An arginine, lying on a strand among greasy side chains with a glutamate nearby, marks our site on adenosylcobinamide kinase from Eubacteriales. We are going to rank variants of a 70-residue minibinder against this surface. Every structure and every verdict here comes from prediction, and no affinity has been measured.

Here is the target: MILVIGARASGKLDYVKSLGYSDTDIANGVLDGRKVVYNLQNVVFRDPENAPNLLDELLQKEVVVCDEVGSGVIPLERGERLAREAAGRLCIQLAKRASRVVRLVCGLATIIKE

And here is the starting binder: SEMKPLTRAEFERMRRLMRLFRRAPEKMSDREFLEVLDFQFMMWIETGDDAYLRIAQEVEAVLIRKRAAQ

Structure prediction before any mutation:
């Protein structure tokens, strides 16, 4: 599984398409039978307490794409902070298990792990 | 699976880059910013310590502003 992380609009979708995936391969903000999960943080934010339970299914994906949560303004509400923390903890677990970790910064892809 | 290995020399380089970032980030190249960002993000993954993520976010914010001014 390849983990792709970066801030919103950092070039993550273009990177995924450069790997050869089409729009029909990509589940946007949902977790289903498709090969690529995009906007994983949106899946987590809907039910942050369930985030740890997603790990085994996510590890079976070809590509998992998540916003780098915590970039920008500090959240004002406890519920929003907890949701961001849950997404971050899940991303750490994914990164430790991924065969490759790619980070997008300003449209630049860097390989953190492979 | 392997993270990028870190030598003593690489740690010393990173300390110098962090000092440069704090003193004069306008003198840093985009490549030097990316080196710092990759290091801080890798430390966040390895340790689970959110202080590394916060540093990475601070460094990234400066890089974004620098690139926007070009």

That arginine is the target's Arg103. From the binder's second helix, Phe41 rests against it, while Trp44 and Ile45 meet a target helix. From the third helix, Glu60 forms a salt bridge with it. Each candidate makes one replacement in the best design so far, which we call the template.

We begin in the second helix, with isoleucine 45 to valine. According to the prediction, this variant binds worse than the template. Isoleucine touches the target's Ala95, and with valine, one carbon smaller, the binder cannot be placed reliably. Reach may matter here, though we have no new contacts to inspect.

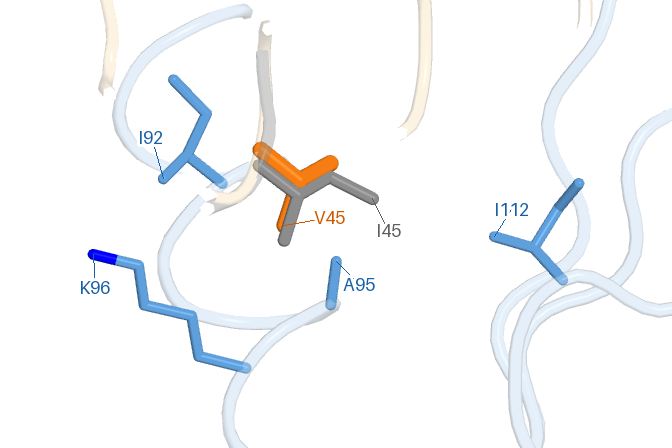
Isoleucine 45 to valine, with the old side chain gray, the new one orange, and target residues Ile92, Ala95, Lys96 and Ile112 blue. In every panel, a dashed line is a polar contact in that particular model; only those that persist from model to model count as bonds in the text.

Now take leucine 53 to methionine, in the third helix. Predicted binding is better than the template's, so we keep it. Both side chains lie against the target's Glu68, and flexible methionine may fit there more comfortably. Elsewhere, binder Leu37 gains a backbone hydrogen bond to Arg103, while binder Met3 leaves the target's Lys113.

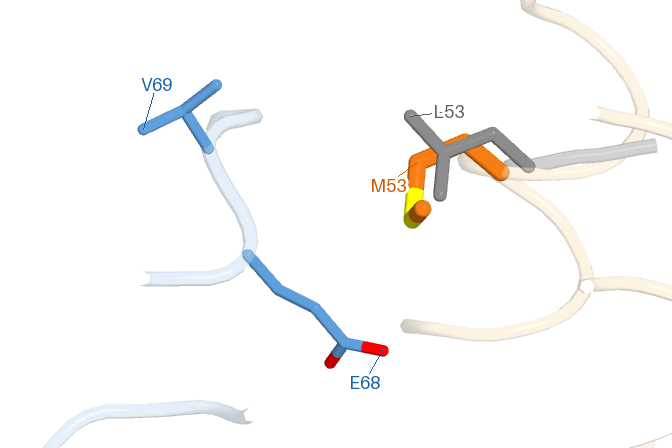
Leucine 53 to methionine, beside target Glu68 and Val69.

When we change leucine 37 to alanine, in the second helix, computed affinity increases greatly. Leucine had that backbone bond and leaned on the target's Val105, whereas alanine only grazes Arg103. But binder Ser1 and Met3 now engage target Lys113, and binder Leu34 reaches target Leu108. Perhaps removing bulk lets the rest settle closer. Alanine joins the template.

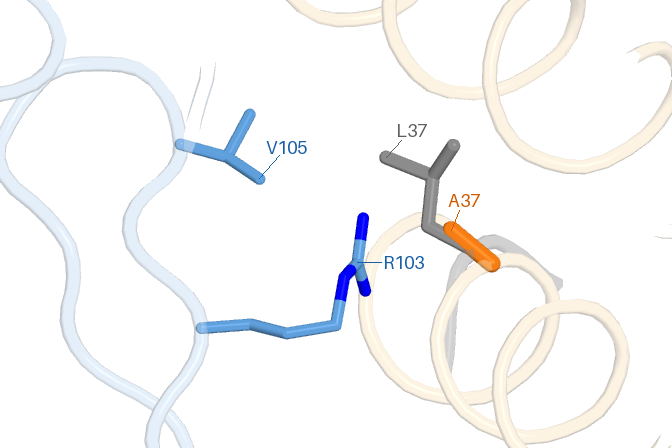
Leucine 37 to alanine, beside target Arg103 and Val105.

Changing glutamate 60 to aspartate, in the third helix, leaves the modelled hold tighter, and we carry it forward. Either acid pairs with Arg103, touches Val105 and sits near the like charge of Glu68 on the target. Binder Gln57 gains a hydrogen bond to Glu68, while links to target Arg89 and a salt bridge from binder Asp38 to Arg103 disappear. The shorter acid may seat the helix better, but these mixed changes don't settle it.

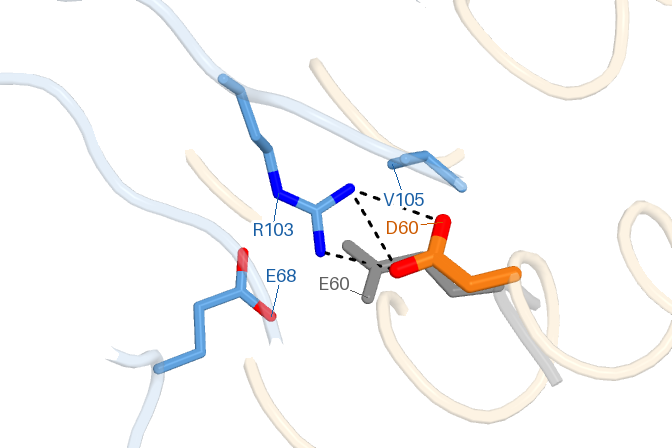
Glutamate 60 to aspartate, with target Glu68, Arg103 and Val105.

Back in the second helix, we try aspartate 38 to leucine. The variant is predicted to bind far worse than the template. Leucine still touches the target's Thr110 and Ile112, but loses the hydrogen bond to Thr110, and binder Met3, Leu34 and Met42 each give up a contact. This spot seems to prefer a side chain with a polar tip.

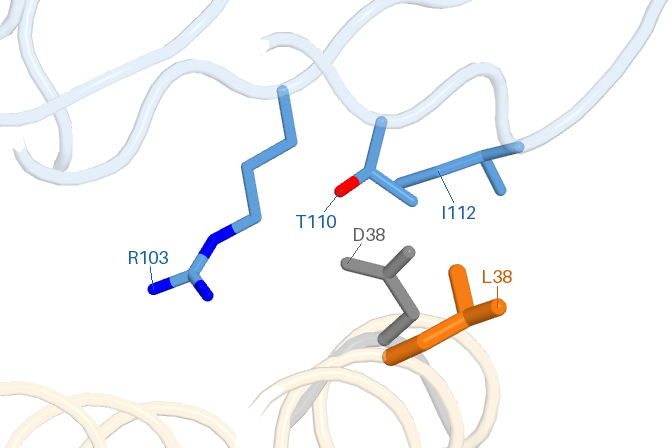
Aspartate 38 to leucine, with target Arg103, Thr110 and Ile112.

Next door is phenylalanine 39 to leucine. Expected binding is better than the template's, and leucine stays. Neither residue has a lasting contact with the target, so the contacts don't explain the gain.

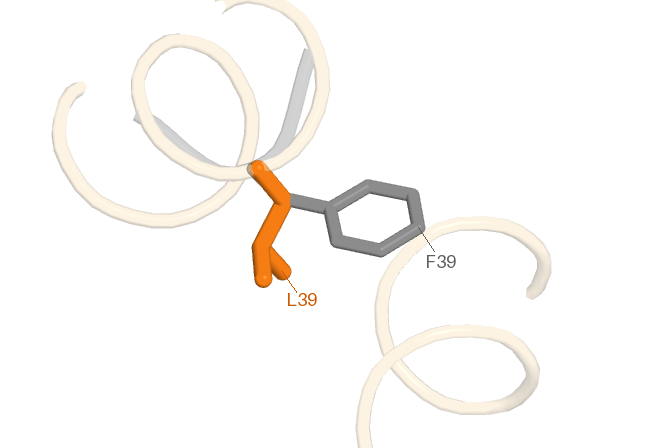
Phenylalanine 39 to leucine, with no target residue close enough to draw.

Further along that helix, as a result of changing tryptophan 44 to aspartate, predicted affinity drops sharply. The broad ring covered Gly88 and Ile92 on the target helix, and with aspartate no dependable arrangement emerges. Glycine, lacking a side chain, leaves room for a ring to lie flat, and a small charged group is probably a poor substitute.

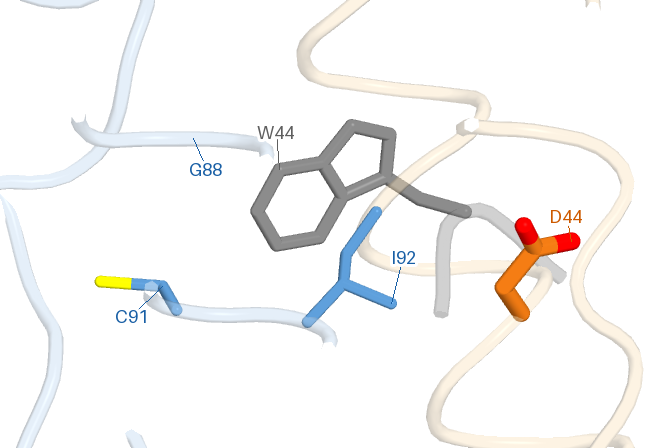
Tryptophan 44 to aspartate, facing target Gly88, Cys91 and Ile92.

In the binder's opening loop, serine 1 to asparagine leaves the computed hold as it was. Both make a backbone hydrogen bond to the target's Lys113, which asks little of the side chain. With a tie, we keep the template.

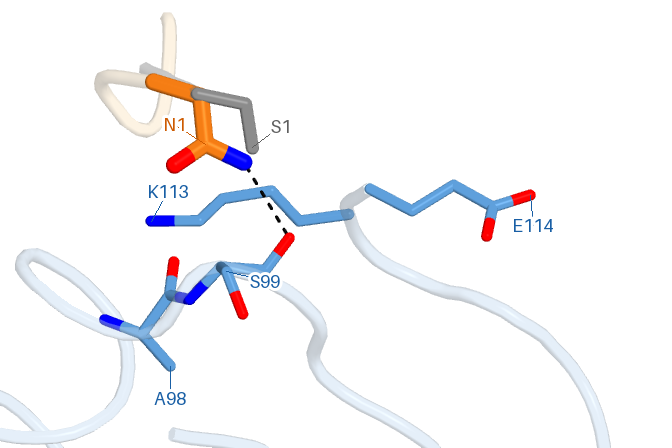
Serine 1 to asparagine, near target Ala98, Ser99, Lys113 and Glu114.

What about isoleucine 45 to leucine? According to the prediction, it binds no differently from the template. Isoleucine by now touches the target's Ile92, Ala95 and Lys96, and leucine retains Ile92 and Ala95. Set beside valine, this suggests that enough hydrophobic bulk matters more than where the chain branches.

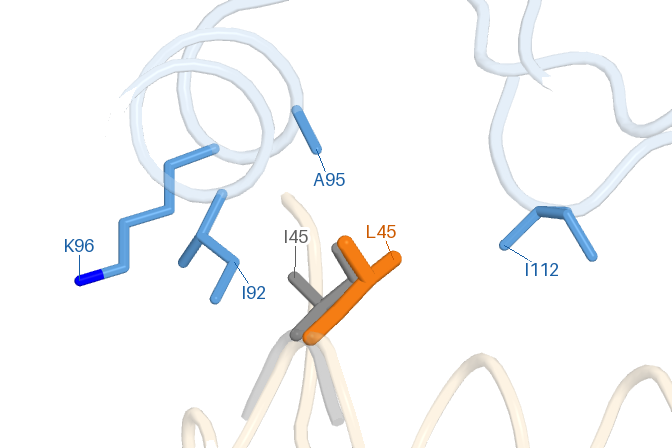
Isoleucine 45 to leucine, facing target Ile92, Ala95 and Lys96.

After serine 1 to arginine, modelled binding is on par with the template's. The backbone hydrogen bond goes, and arginine merely brushes the target's Lys96 and Lys113. Apparently that bond at the tip of the chain is dispensable.

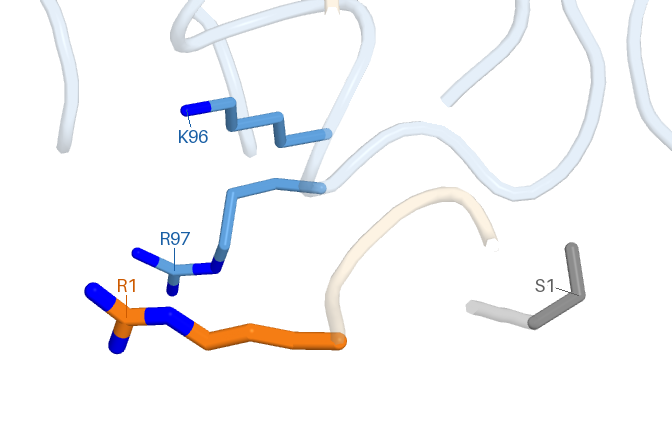
Serine 1 to arginine, with the old binder laid onto the new pose, near target Lys96 and Arg97.

When we change phenylalanine 41 to arginine, predicted affinity holds. The ring lay against the target's Ile5, Arg103 and Ile112. Arginine loses Ile5 and brings a positive charge close to Arg103, but it also forms a salt bridge with target Glu68, while binder Asp38 pairs with Arg103. Gains and losses plausibly cancel, and phenylalanine stays.

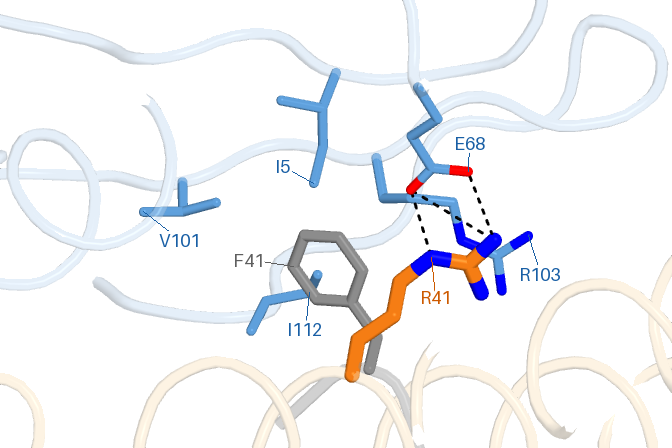
Phenylalanine 41 to arginine, among target Ile5, Glu68, Arg103 and Ile112.

Glutamate 2 to lysine, in the opening loop, leaves the expected grip unchanged. Glutamate skims the target's Lys113, and lysine skims both that residue and Lys96. Such glancing contact is probably why reversing the charge matters so little.

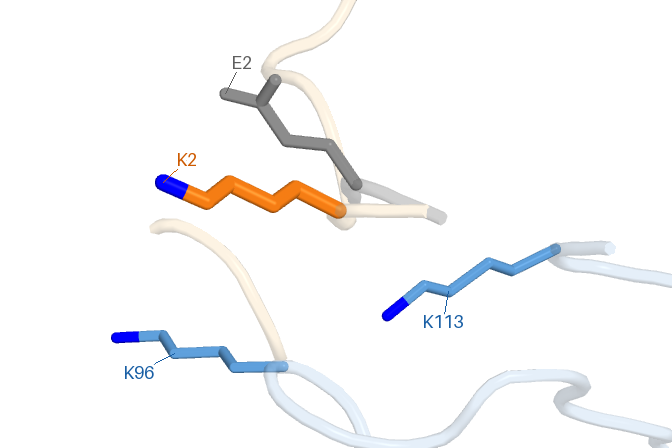
Glutamate 2 to lysine, near target Lys96 and Lys113.

Now consider aspartate 60 to tryptophan. The prediction has this candidate binding far worse than the template. The salt bridge to Arg103 is gone, and the binder shifts, with the ring lying against the target's Glu68, Gly88 and Cys91. Binder Leu34 comes away from target Val105 and Leu108, and binder Ser1 loses its hydrogen bond. Lost charge and added bulk may both contribute.

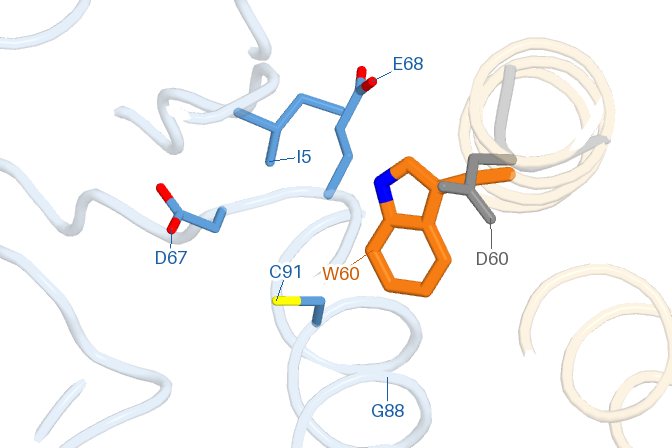
Aspartate 60 to tryptophan, with the old binder laid onto the new pose, near target Glu68, Gly88 and Cys91.

With phenylalanine 41 to methionine, computed binding matches the template's. Methionine keeps Arg103 and trades the target's Ile5 and Ile112 for Glu68, while binder Trp44 picks up target Cys91. Taken with the arginine result, this suggests that a long side chain can stand in for the ring.

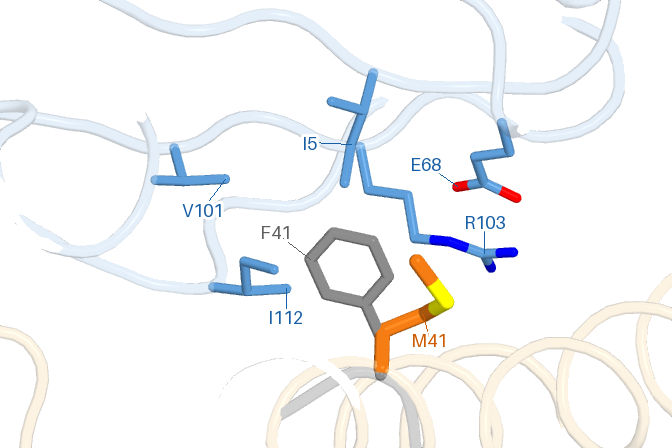
Phenylalanine 41 to methionine, among target Ile5, Glu68, Arg103 and Ile112.

As a result of changing aspartate 60 to glutamine, predicted affinity decreases. Glutamine still touches the target's Val105 and makes hydrogen bonds to Glu68 and Arg103, but it cannot form aspartate's salt bridge, and binder Gln57 loses its bond to Glu68. A short acid seems worth having here, even beside another negative charge.

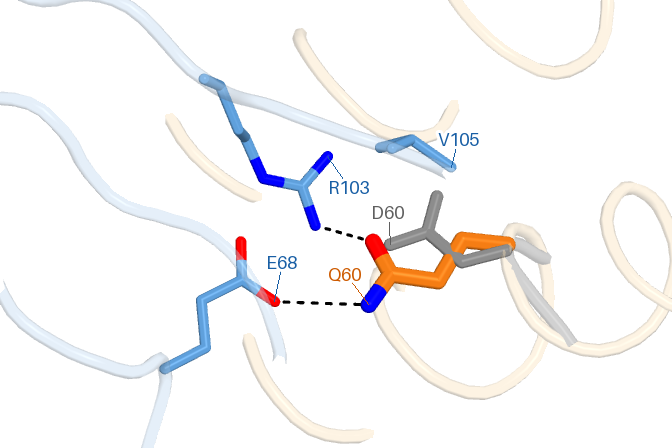
Aspartate 60 to glutamine, with target Glu68, Arg103 and Val105.

Aspartate 38 to lysine leaves the modelled hold where it was. Like leucine, lysine touches the target's Thr110 and Ile112 without bonding to Thr110, but it finds a hydrogen bond to the backbone of target Ile111. We can infer that making some hydrogen bond here matters more than the sign of the charge.

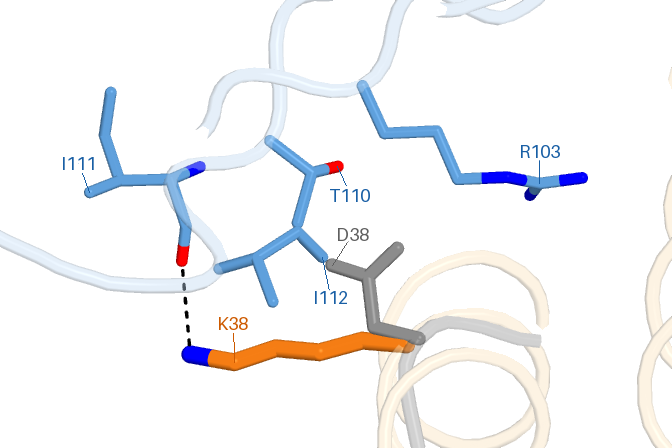
Aspartate 38 to lysine, with target Thr110, Ile111 and Ile112.

We turn to isoleucine 45 to arginine. This variant is predicted to bind far worse than the template. Isoleucine nestled against the target's Ile92, Ala95 and Lys96, whereas arginine yields no trustworthy placement. A long, positive side chain probably suits neither the greasy patch nor the lysine beside it.

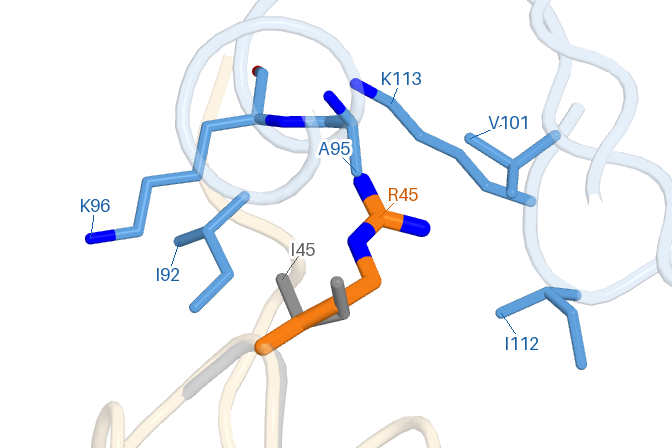
Isoleucine 45 to arginine, with the variant laid onto the earlier design's pose, facing target Ile92, Ala95 and Lys96.

Our best design therefore combines leucine 53 to methionine, leucine 37 to alanine, glutamate 60 to aspartate and phenylalanine 39 to leucine. It is predicted to bind far better than the starting binder, and its interface is modelled with confidence.

Here is its sequence: SEMKPLTRAEFERMRRLMRLFRRAPEKMSDREFLEVADLQFMMWIETGDDAYMRIAQEVDAVLIRKRAAQ

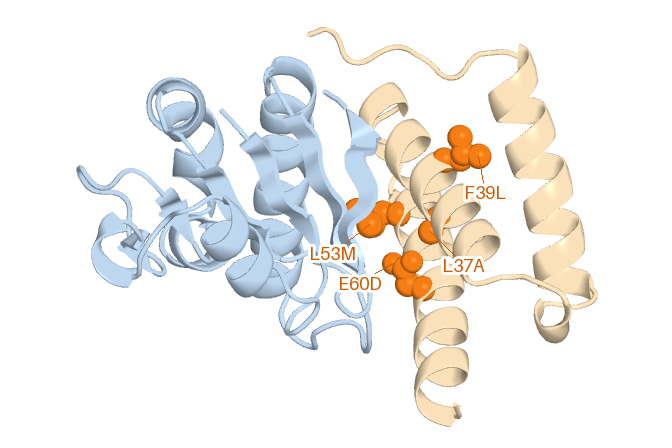
The whole final complex, with the target pale blue, the binder pale orange, and the side chains that differ from the start as orange spheres.

So what does this target want? Against its helix, the predictions favor hydrophobic side chains: tryptophan at binder position 44, over Gly88 and Ile92, and isoleucine or leucine at 45. Facing Arg103, they favor aspartate at 60 and accept phenylalanine, methionine or arginine at 41. Beside the target's Thr110, they favor a hydrogen-bonding residue at 38, of either charge.

They also prefer alanine to leucine at 37, methionine to leucine at 53 and, for reasons we cannot see, leucine at 39, while the first two positions tolerate the replacements tried. Binder Leu34 covers target Val105 and Leu108, and binder Leu63, Ile64 and Arg67 gather around target Cys106, though no candidate tests those positions. What the predictions tell us to avoid is a small acid at 44, valine or arginine at 45, a purely greasy side chain at 38, and giving up the acid at 60, above all for a bulky ring.